Q: The target is the lysozyme inhibitor LprI N-terminal domain-containing protein.

Target sequence: MKTIIHTSTLFFSCLFSLAFATASHAASFNCAAAKTVTEHTICDTRSLNDADVKMATTYNIVRHLVPMGTRSIIQDQQIKWLKLRDDCRDSVSCLTDVYKMQQQRLDKYMSRIYQQGPF

Starting nanobody: QVQLVESGGGLVQAGGSLRLSCAASGFNFGISLTGWYRQAPGKQRELVAAITSEDITFYADFVEGRFTISRGNAKNTVYLQMNSLSVEDTAVYYCATNVRDPGGGASEYWGQGTQVTVSS

The predicted pose of the binder on its target:
Amino acid sequence: MKTIIHTSTLFFSCLFSLAFATASHAASFNCAAAKTVTEHTICDTRSLNDADVKMATTYNIVRHLVPMGTRSIIQDQQIKWLKLRDDCRDSVSCLTDVYKMQQQRLDKYMSRIYQQGPF
Amino acid sequence: QVQLVESGGGLVQAGGSLRLSCAASGFNFGISLTGWYRQAPGKQRELVAAITSEDITFYADFVEGRFTISRGNAKNTVYLQMNSLSVEDTAVYYCATNVRDPGGGASEYWGQGTQVTVSS
Repeated sequence: MKTIIHTSTLFFSCLFSLAFATASHAASFNCAAAKTVTEHTICDTRSLNDADVKMATTYNIVRHLVPMGTRSIIQDQQIKWLKLRDDCRDSVSCLTDVYKMQQQRLDKYMSRIYQQGPF
Repeated sequence: QVQLVESGGGLVQAGGSLRLSCAASGFNFGISLTGWYRQAPGKQRELVAAITSEDITFYADFVEGRFTISRGNAKNTVYLQMNSLSVEDTAVYYCATNVRDPGGGASEYWGQGTQVTVSS
């Protein structure tokens, strides 16, 4: 449900124009400092930018909630996934698929956390 | 002209194995990434496994260690070894390859697909 869009809030967050930060970052990298064709493609494509924010948010939650050994595995997988992502170059179709696959993997860790309760 | 030829599909009983091959030809620049996808009837196409230009591999969660993607010695052929197959693996399997463009991007090319059918 995307009702929030009517957010006149748009309007006054003047105080909270701190959402300005959203313009300077995708969650895994700073779009203002984007240098590669892949980074530019992600930043310039709303659905990919949204996927990157979602993926990075999930990644940060998961790695803070799992035990140290599992955290290392997740971090290594993220490093490998970034190389996979960069090999998509500027293909929006490729990028969409690799973000979907990584999100599904991270969501599985979230499901395990929910099932076990508090660490 | 870039061409991808898949082979190795067929009918197999549950618990069995198949090895899919994807041979790429007709490109002037290197391959940056090759992926195997599958599409079952009535479902969306999904990425199964991928291998980067540096031979780093990545797998969908549902693979659960049963499949292995690899690159052949000639580097223009990519394999998907599928073990412990179940009926849920029944699908058309496609390979897709990103071929580098002169400008630093890539163009994506697809094979025609190979049917994998797992009987119980």

A: All structures and binding effects discussed here are computational predictions, not laboratory measurements.

Q: Numbering each chain sequentially, what does Asn98Asp do in the binder's CDR3?

A: Predicted affinity is far lower. Asn98 hydrogen-bonds to the backbone of target Cys88, whereas the aspartate candidate cannot be placed reliably. A negative charge near target Asp87 may be unwelcome.

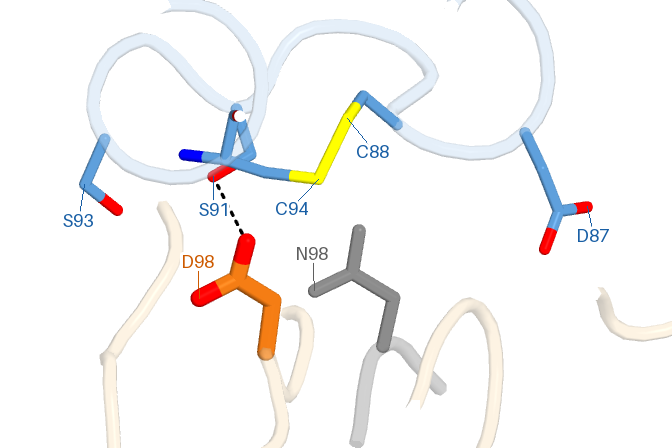
Asn98Asp near target Asp87, Cys88 and Cys94, with the old side chain gray, the new one orange and target residues blue. In every panel, a dashed line is a polar contact in that particular model; only those that persist from model to model count as bonds in the text.

Q: What about Phe29Leu in CDR1?

A: It is superior by the score and becomes the parent. Neither residue contacts the target consistently, so the effect is probably indirect. Binder Leu33 gains target Cys88 and binder Asn98 gains target Cys94. Binder Ser32 loses target Asp87, and binder Asp101 no longer sits beside the like-charged target Asp90.

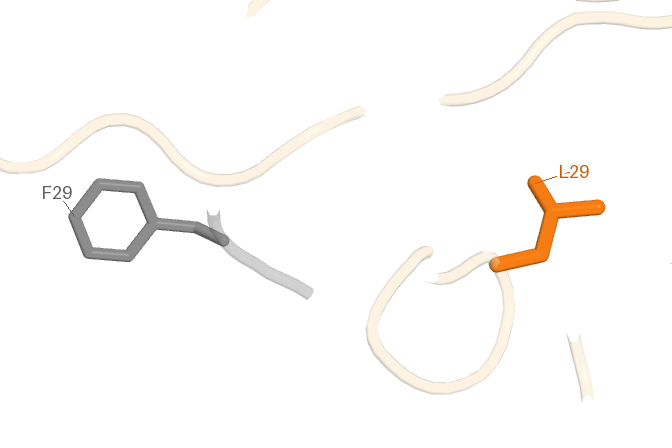
Phe29Leu, with the old binder overlaid on the new pose and no target residue close enough to draw.

Q: How does Leu33Val + Arg100Asn + Gly104Tyr fare?

A: This candidate is far inferior by the score. Val33 keeps target Asp87 but loses Leu84 and Cys88, and Tyr104 loses glycine's backbone hydrogen bond to target Arg89. Asn100 removes a positive charge beside that arginine, but the losses may outweigh this.

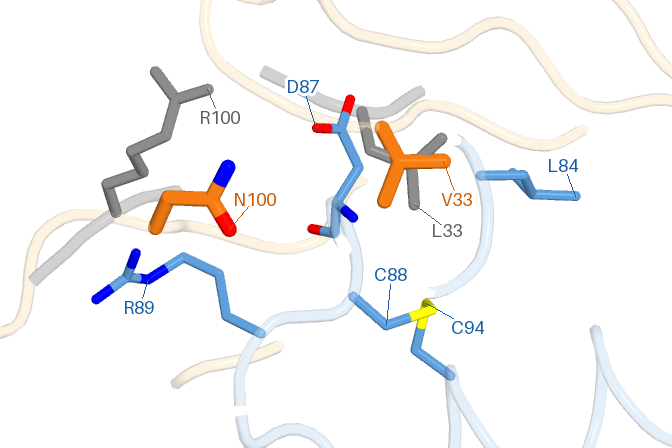
Leu33Val and Arg100Asn beside target Leu84, Asp87, Cys88 and Arg89.

Q: And Ala50Phe in CDR2?

A: Predicted affinity is lower. Alanine only grazes target Leu84, while phenylalanine presses against Leu84, Val98 and Met101. Despite the hydrophobic match, the ring may crowd the interface.

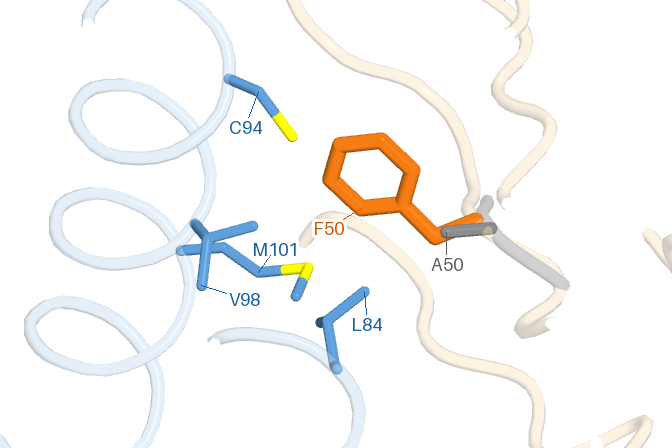
Ala50Phe among target Leu84, Val98 and Met101.

Q: What comes of Ser53Gly + Tyr59Gln + Arg100Phe?

A: It is level with the parent by the score, so the parent stays. Gly53 loses serine's side-chain hydrogen bond to target Asp87, Gln59's backbone bonds to target Arg105, and Phe100 rests on target Asp87 and Arg89. Gains and losses may cancel.

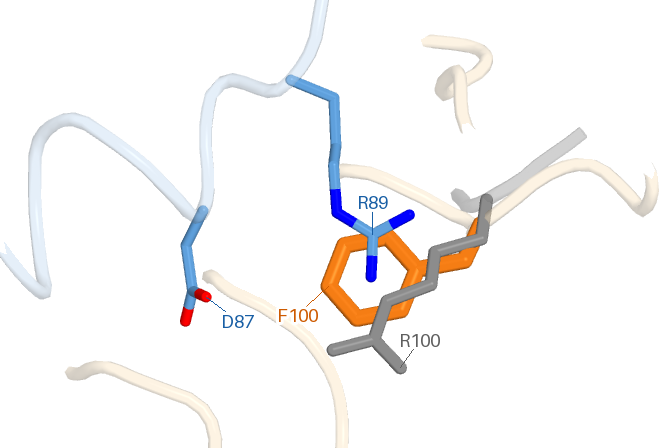
Arg100Phe beside target Asp87 and Arg89.

Q: How about Phe58Ala + Arg100Lys + Ala106Val?

A: Predicted affinity is higher, making this the parent. Ala58 gives up the ring's packing against target Lys80, Trp81, Leu84 and Met101. Lys100 lies against target Arg89, and Val106 adds target Ser91 while keeping its backbone bond to target Asp90. No single substitution can take the credit.

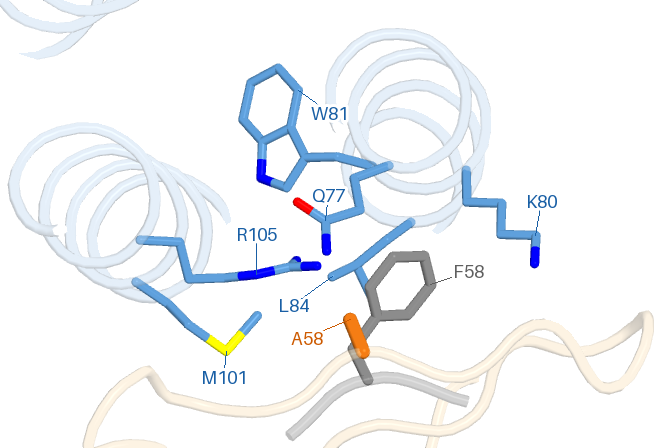
Phe58Ala facing target Lys80, Trp81, Leu84 and Met101.

Q: What happens with Ala50Glu + Gly104Met + Val106Tyr?

A: By the score it is far inferior, and no dependable binding arrangement emerges. Ala50 sits against target Leu84, where burying a charge could be costly. The larger CDR3 residues might also disrupt backbone bonds to target Arg89 and Asp90.

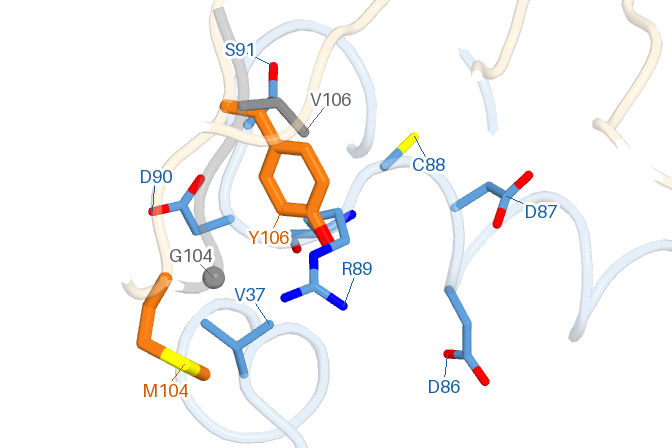
Val106Tyr and Gly104Met overlaid on the parent's pose, near target Val37, Arg89, Asp90 and Ser91.

Q: Does Glu108Asp in CDR3 matter?

A: Predicted affinity is essentially unchanged, and it is not kept. The shorter acid retains the hydrogen bond to target Ser93 and adds one to Ser91, so either length appears to serve.

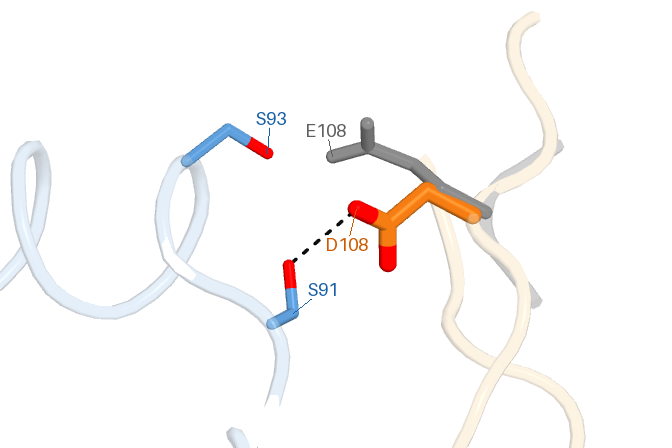
Glu108Asp beside target Ser91 and Ser93.

Q: And Ile56Leu + Tyr59Gly + Gly104Glu?

A: That candidate is inferior by the score. Leu56 keeps target Lys83 but loses Lys80, and Glu104 loses the backbone bond to target Arg89. A backbone bond from Gly59 to target Arg105 and a salt bridge from binder Asp61 to target Lys108 apparently fail to compensate.

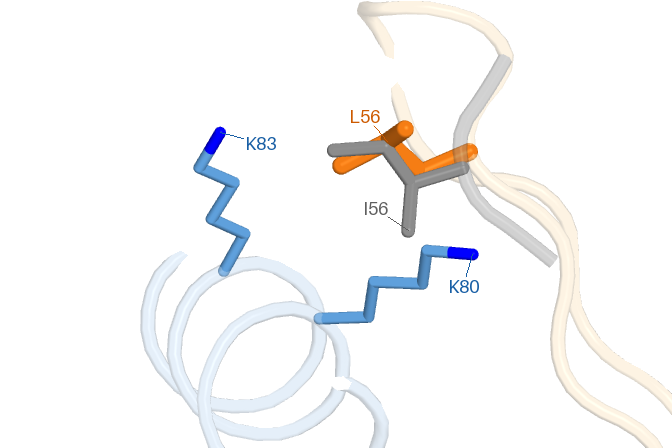
Ile56Leu beside target Lys80 and Lys83.

Q: What does Thr52Tyr do in CDR2?

A: It gives far lower predicted affinity. Threonine fits against target Leu84, but with tyrosine the complex has no reliable arrangement. There is probably too little room for the ring.

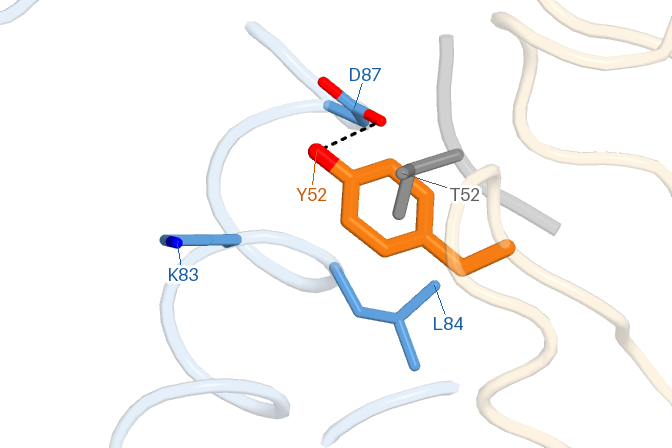
Thr52Tyr near target Lys83, Leu84 and Asp87.

Q: What about Leu33Phe + Thr52Trp + Val106Lys?

A: It is far inferior by the score, with no trustworthy placement. Leu33 and Thr52 both meet target Leu84, so aromatic replacements may overfill that area, consistent with Thr52Tyr. Lys106 could also repel target Arg89.

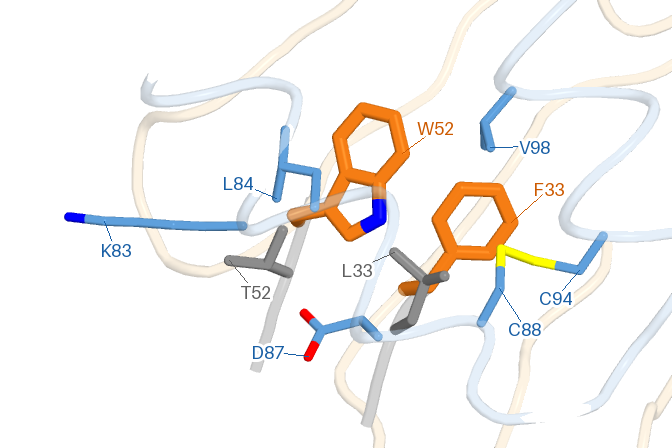
Thr52Trp and Leu33Phe around target Leu84, Asp87 and Cys88.

Q: How does Ser53Gly + Tyr59Phe + Gly104Asp compare?

A: Predicted affinity is about the same, and the parent stands. Asp104 adds a salt bridge to target Arg89 and contact with Val37, while Phe59's backbone bonds to target Arg105. Gly53 loses serine's hydrogen bonding to target Asp87, possibly offsetting those gains.

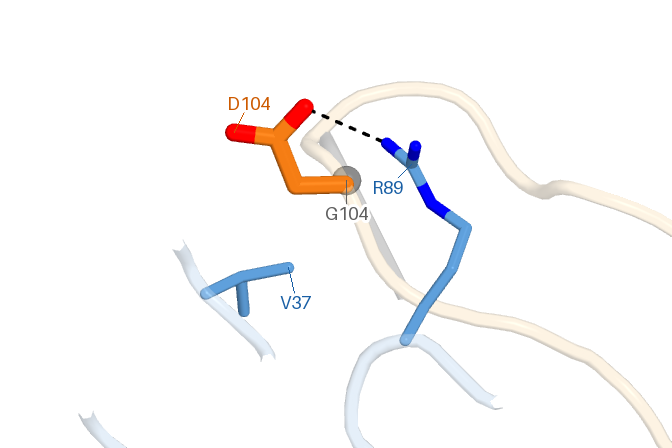
Gly104Asp with target Val37 and Arg89.

Q: And Ile56Trp + Lys100Gln + Gly104Asp?

A: Here predicted affinity is far lower. Trp56 adds target Ile79, Asp104 again bridges to target Arg89, and Gln100 only brushes that arginine. Tryptophan's bulk or the lost lysine packing might matter, but the contacts do not explain so large a drop.

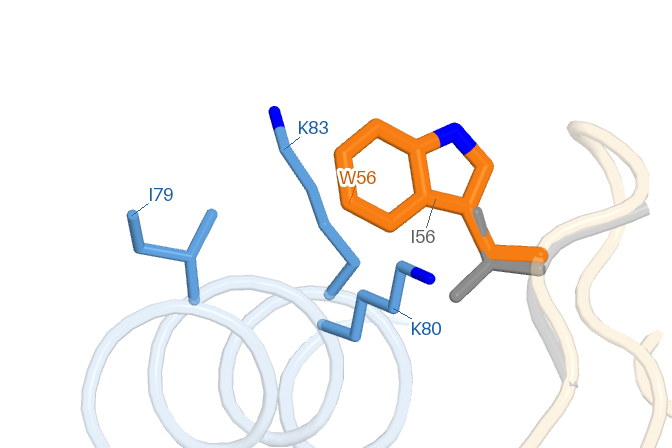
Ile56Trp against target Ile79, Lys80 and Lys83.

Q: What follows from Tyr59Trp + Asn98Ile + Lys100Val?

A: It roughly ties by the score and is not adopted. Trp59's backbone bonds to target Arg105 and Ile98 meets target Cys94, while Val100 largely releases target Arg89 and binder Val106 loses target Asp90 and Ser91. Tolerance of isoleucine here suggests that charge is the difficulty with Asp98.

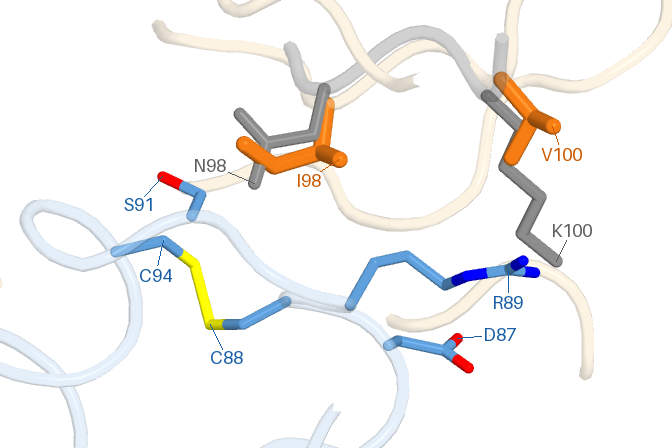
Asn98Ile and Lys100Val near target Cys88, Arg89 and Cys94.

Q: What does Ile56Val change?

A: Predicted affinity hardly moves, so isoleucine stays. Valine keeps target Lys80 and loses Lys83, suggesting that a smaller branched side chain suffices.

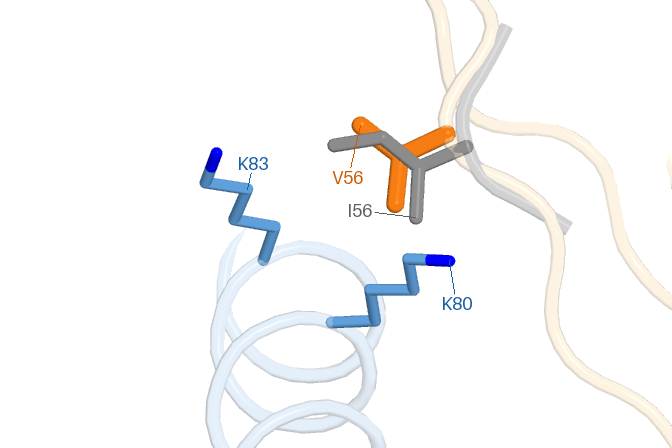
Ile56Val beside target Lys80 and Lys83.

Q: And Tyr59Met?

A: The score is comparable, and tyrosine remains. Both residues only skim target Met101 and Arg105, so this side chain probably contributes little.

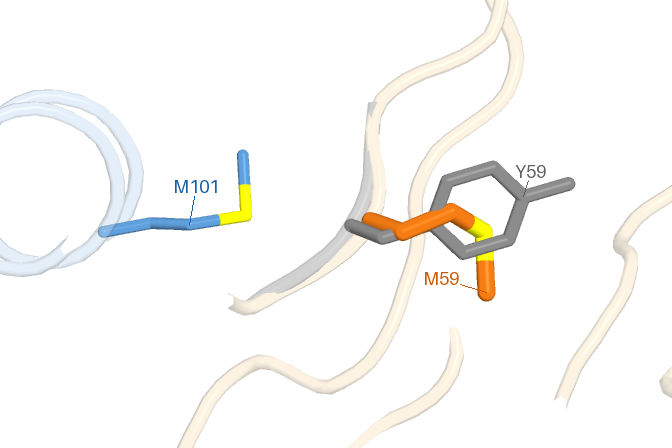
Tyr59Met near target Met101.

Q: How does Ala58Asn fare?

A: It is superior by the score and is carried forward. Where alanine makes only glancing contact, asparagine hydrogen-bonds to target Arg105 and the backbone of target Lys80, and nestles against Leu84 and Met101. A compact amide seems to suit this partly polar, partly hydrophobic patch.

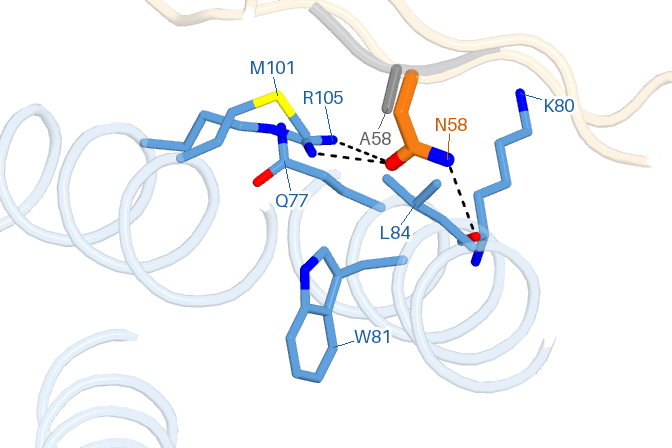
Ala58Asn among target Lys80, Leu84, Met101 and Arg105.

Q: What about Tyr59Leu?

A: Predicted affinity is similar, leaving the parent in place. The backbone bond to target Arg105 survives, as it needs no particular side chain. Nearby, binder Asn58 trades target Met101 and Arg105 for Gln77, and binder Asp61 gains a salt bridge to target Lys108.

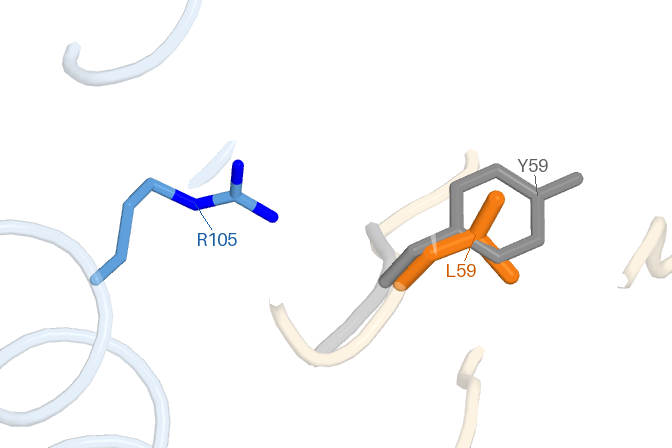
Tyr59Leu beside target Arg105.

Q: And Leu33Phe + Ile56Trp + Asn58Gln?

A: The candidate is far inferior by the score. Phe33 adds target Cys94 and Val98, Trp56 keeps target Lys80 and Lys83, and Gln58 bonds to the backbone of target Gln77 instead of Lys80. Binder Glu64 loses its salt bridge to target Lys108. Each substitution adds bulk, which may shift the fit, but none is isolated.

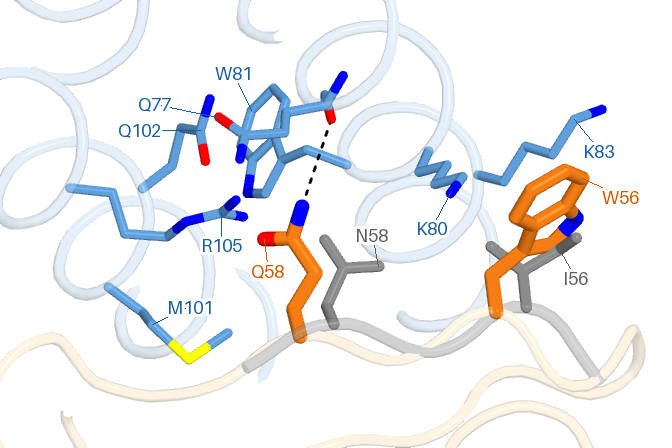
Asn58Gln and Ile56Trp near target Gln77, Lys80, Lys83 and Arg105.

Q: Which design is best overall?

A: The one carrying Phe29Leu + Phe58Asn + Arg100Lys + Ala106Val relative to the start. Its predicted affinity is far higher than the start's, and its interface is modelled with confidence.

Its sequence: QVQLVESGGGLVQAGGSLRLSCAASGFNLGISLTGWYRQAPGKQRELVAAITSEDITNYADFVEGRFTISRGNAKNTVYLQMNSLSVEDTAVYYCATNVKDPGGGVSEYWGQGTQVTVSS

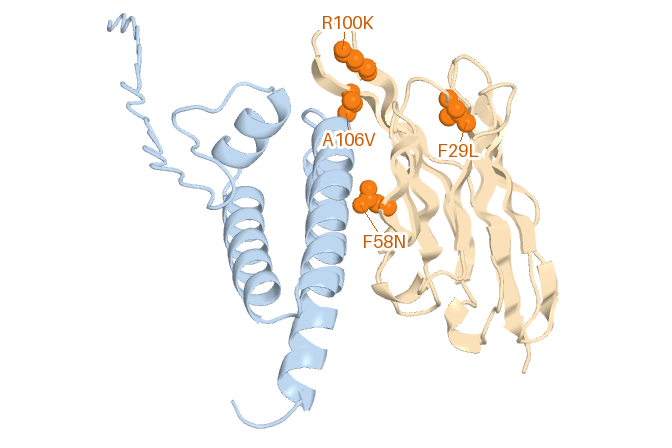
The final complex, with the target pale blue, the binder pale orange and side chains that differ from the start as orange spheres.

Q: What does this target want from a binder?

A: The predictions favor modestly sized side chains around target Leu84: binder Leu33, Ala50, Thr52 and a hydrogen-bonding Asn58. Isoleucine or valine suits binder position 56 against target Lys80, and leucine is preferred to phenylalanine at position 29, apparently indirectly. In the framework, Leu47 covers target Val98 and Met101.

Polar contacts surround this patch, pairing binder Tyr37, Ser53, Glu64 and Glu108 with target Asp97, Asp87, Lys108 and Ser93, respectively. Binder Lys100 and Val106 lean on target Arg89, while the backbones of binder Gly104 and Val106 hold target Arg89 and Asp90. Binder position 59 accepts varied side chains.

The predictions disfavor aspartate at binder position 98 and aromatic rings at 50 or 52, and possibly at 33 and 56, where the evidence comes only from combinations. They favor a compact fit with well-placed hydrogen bonds over extra contacts gained through bulk.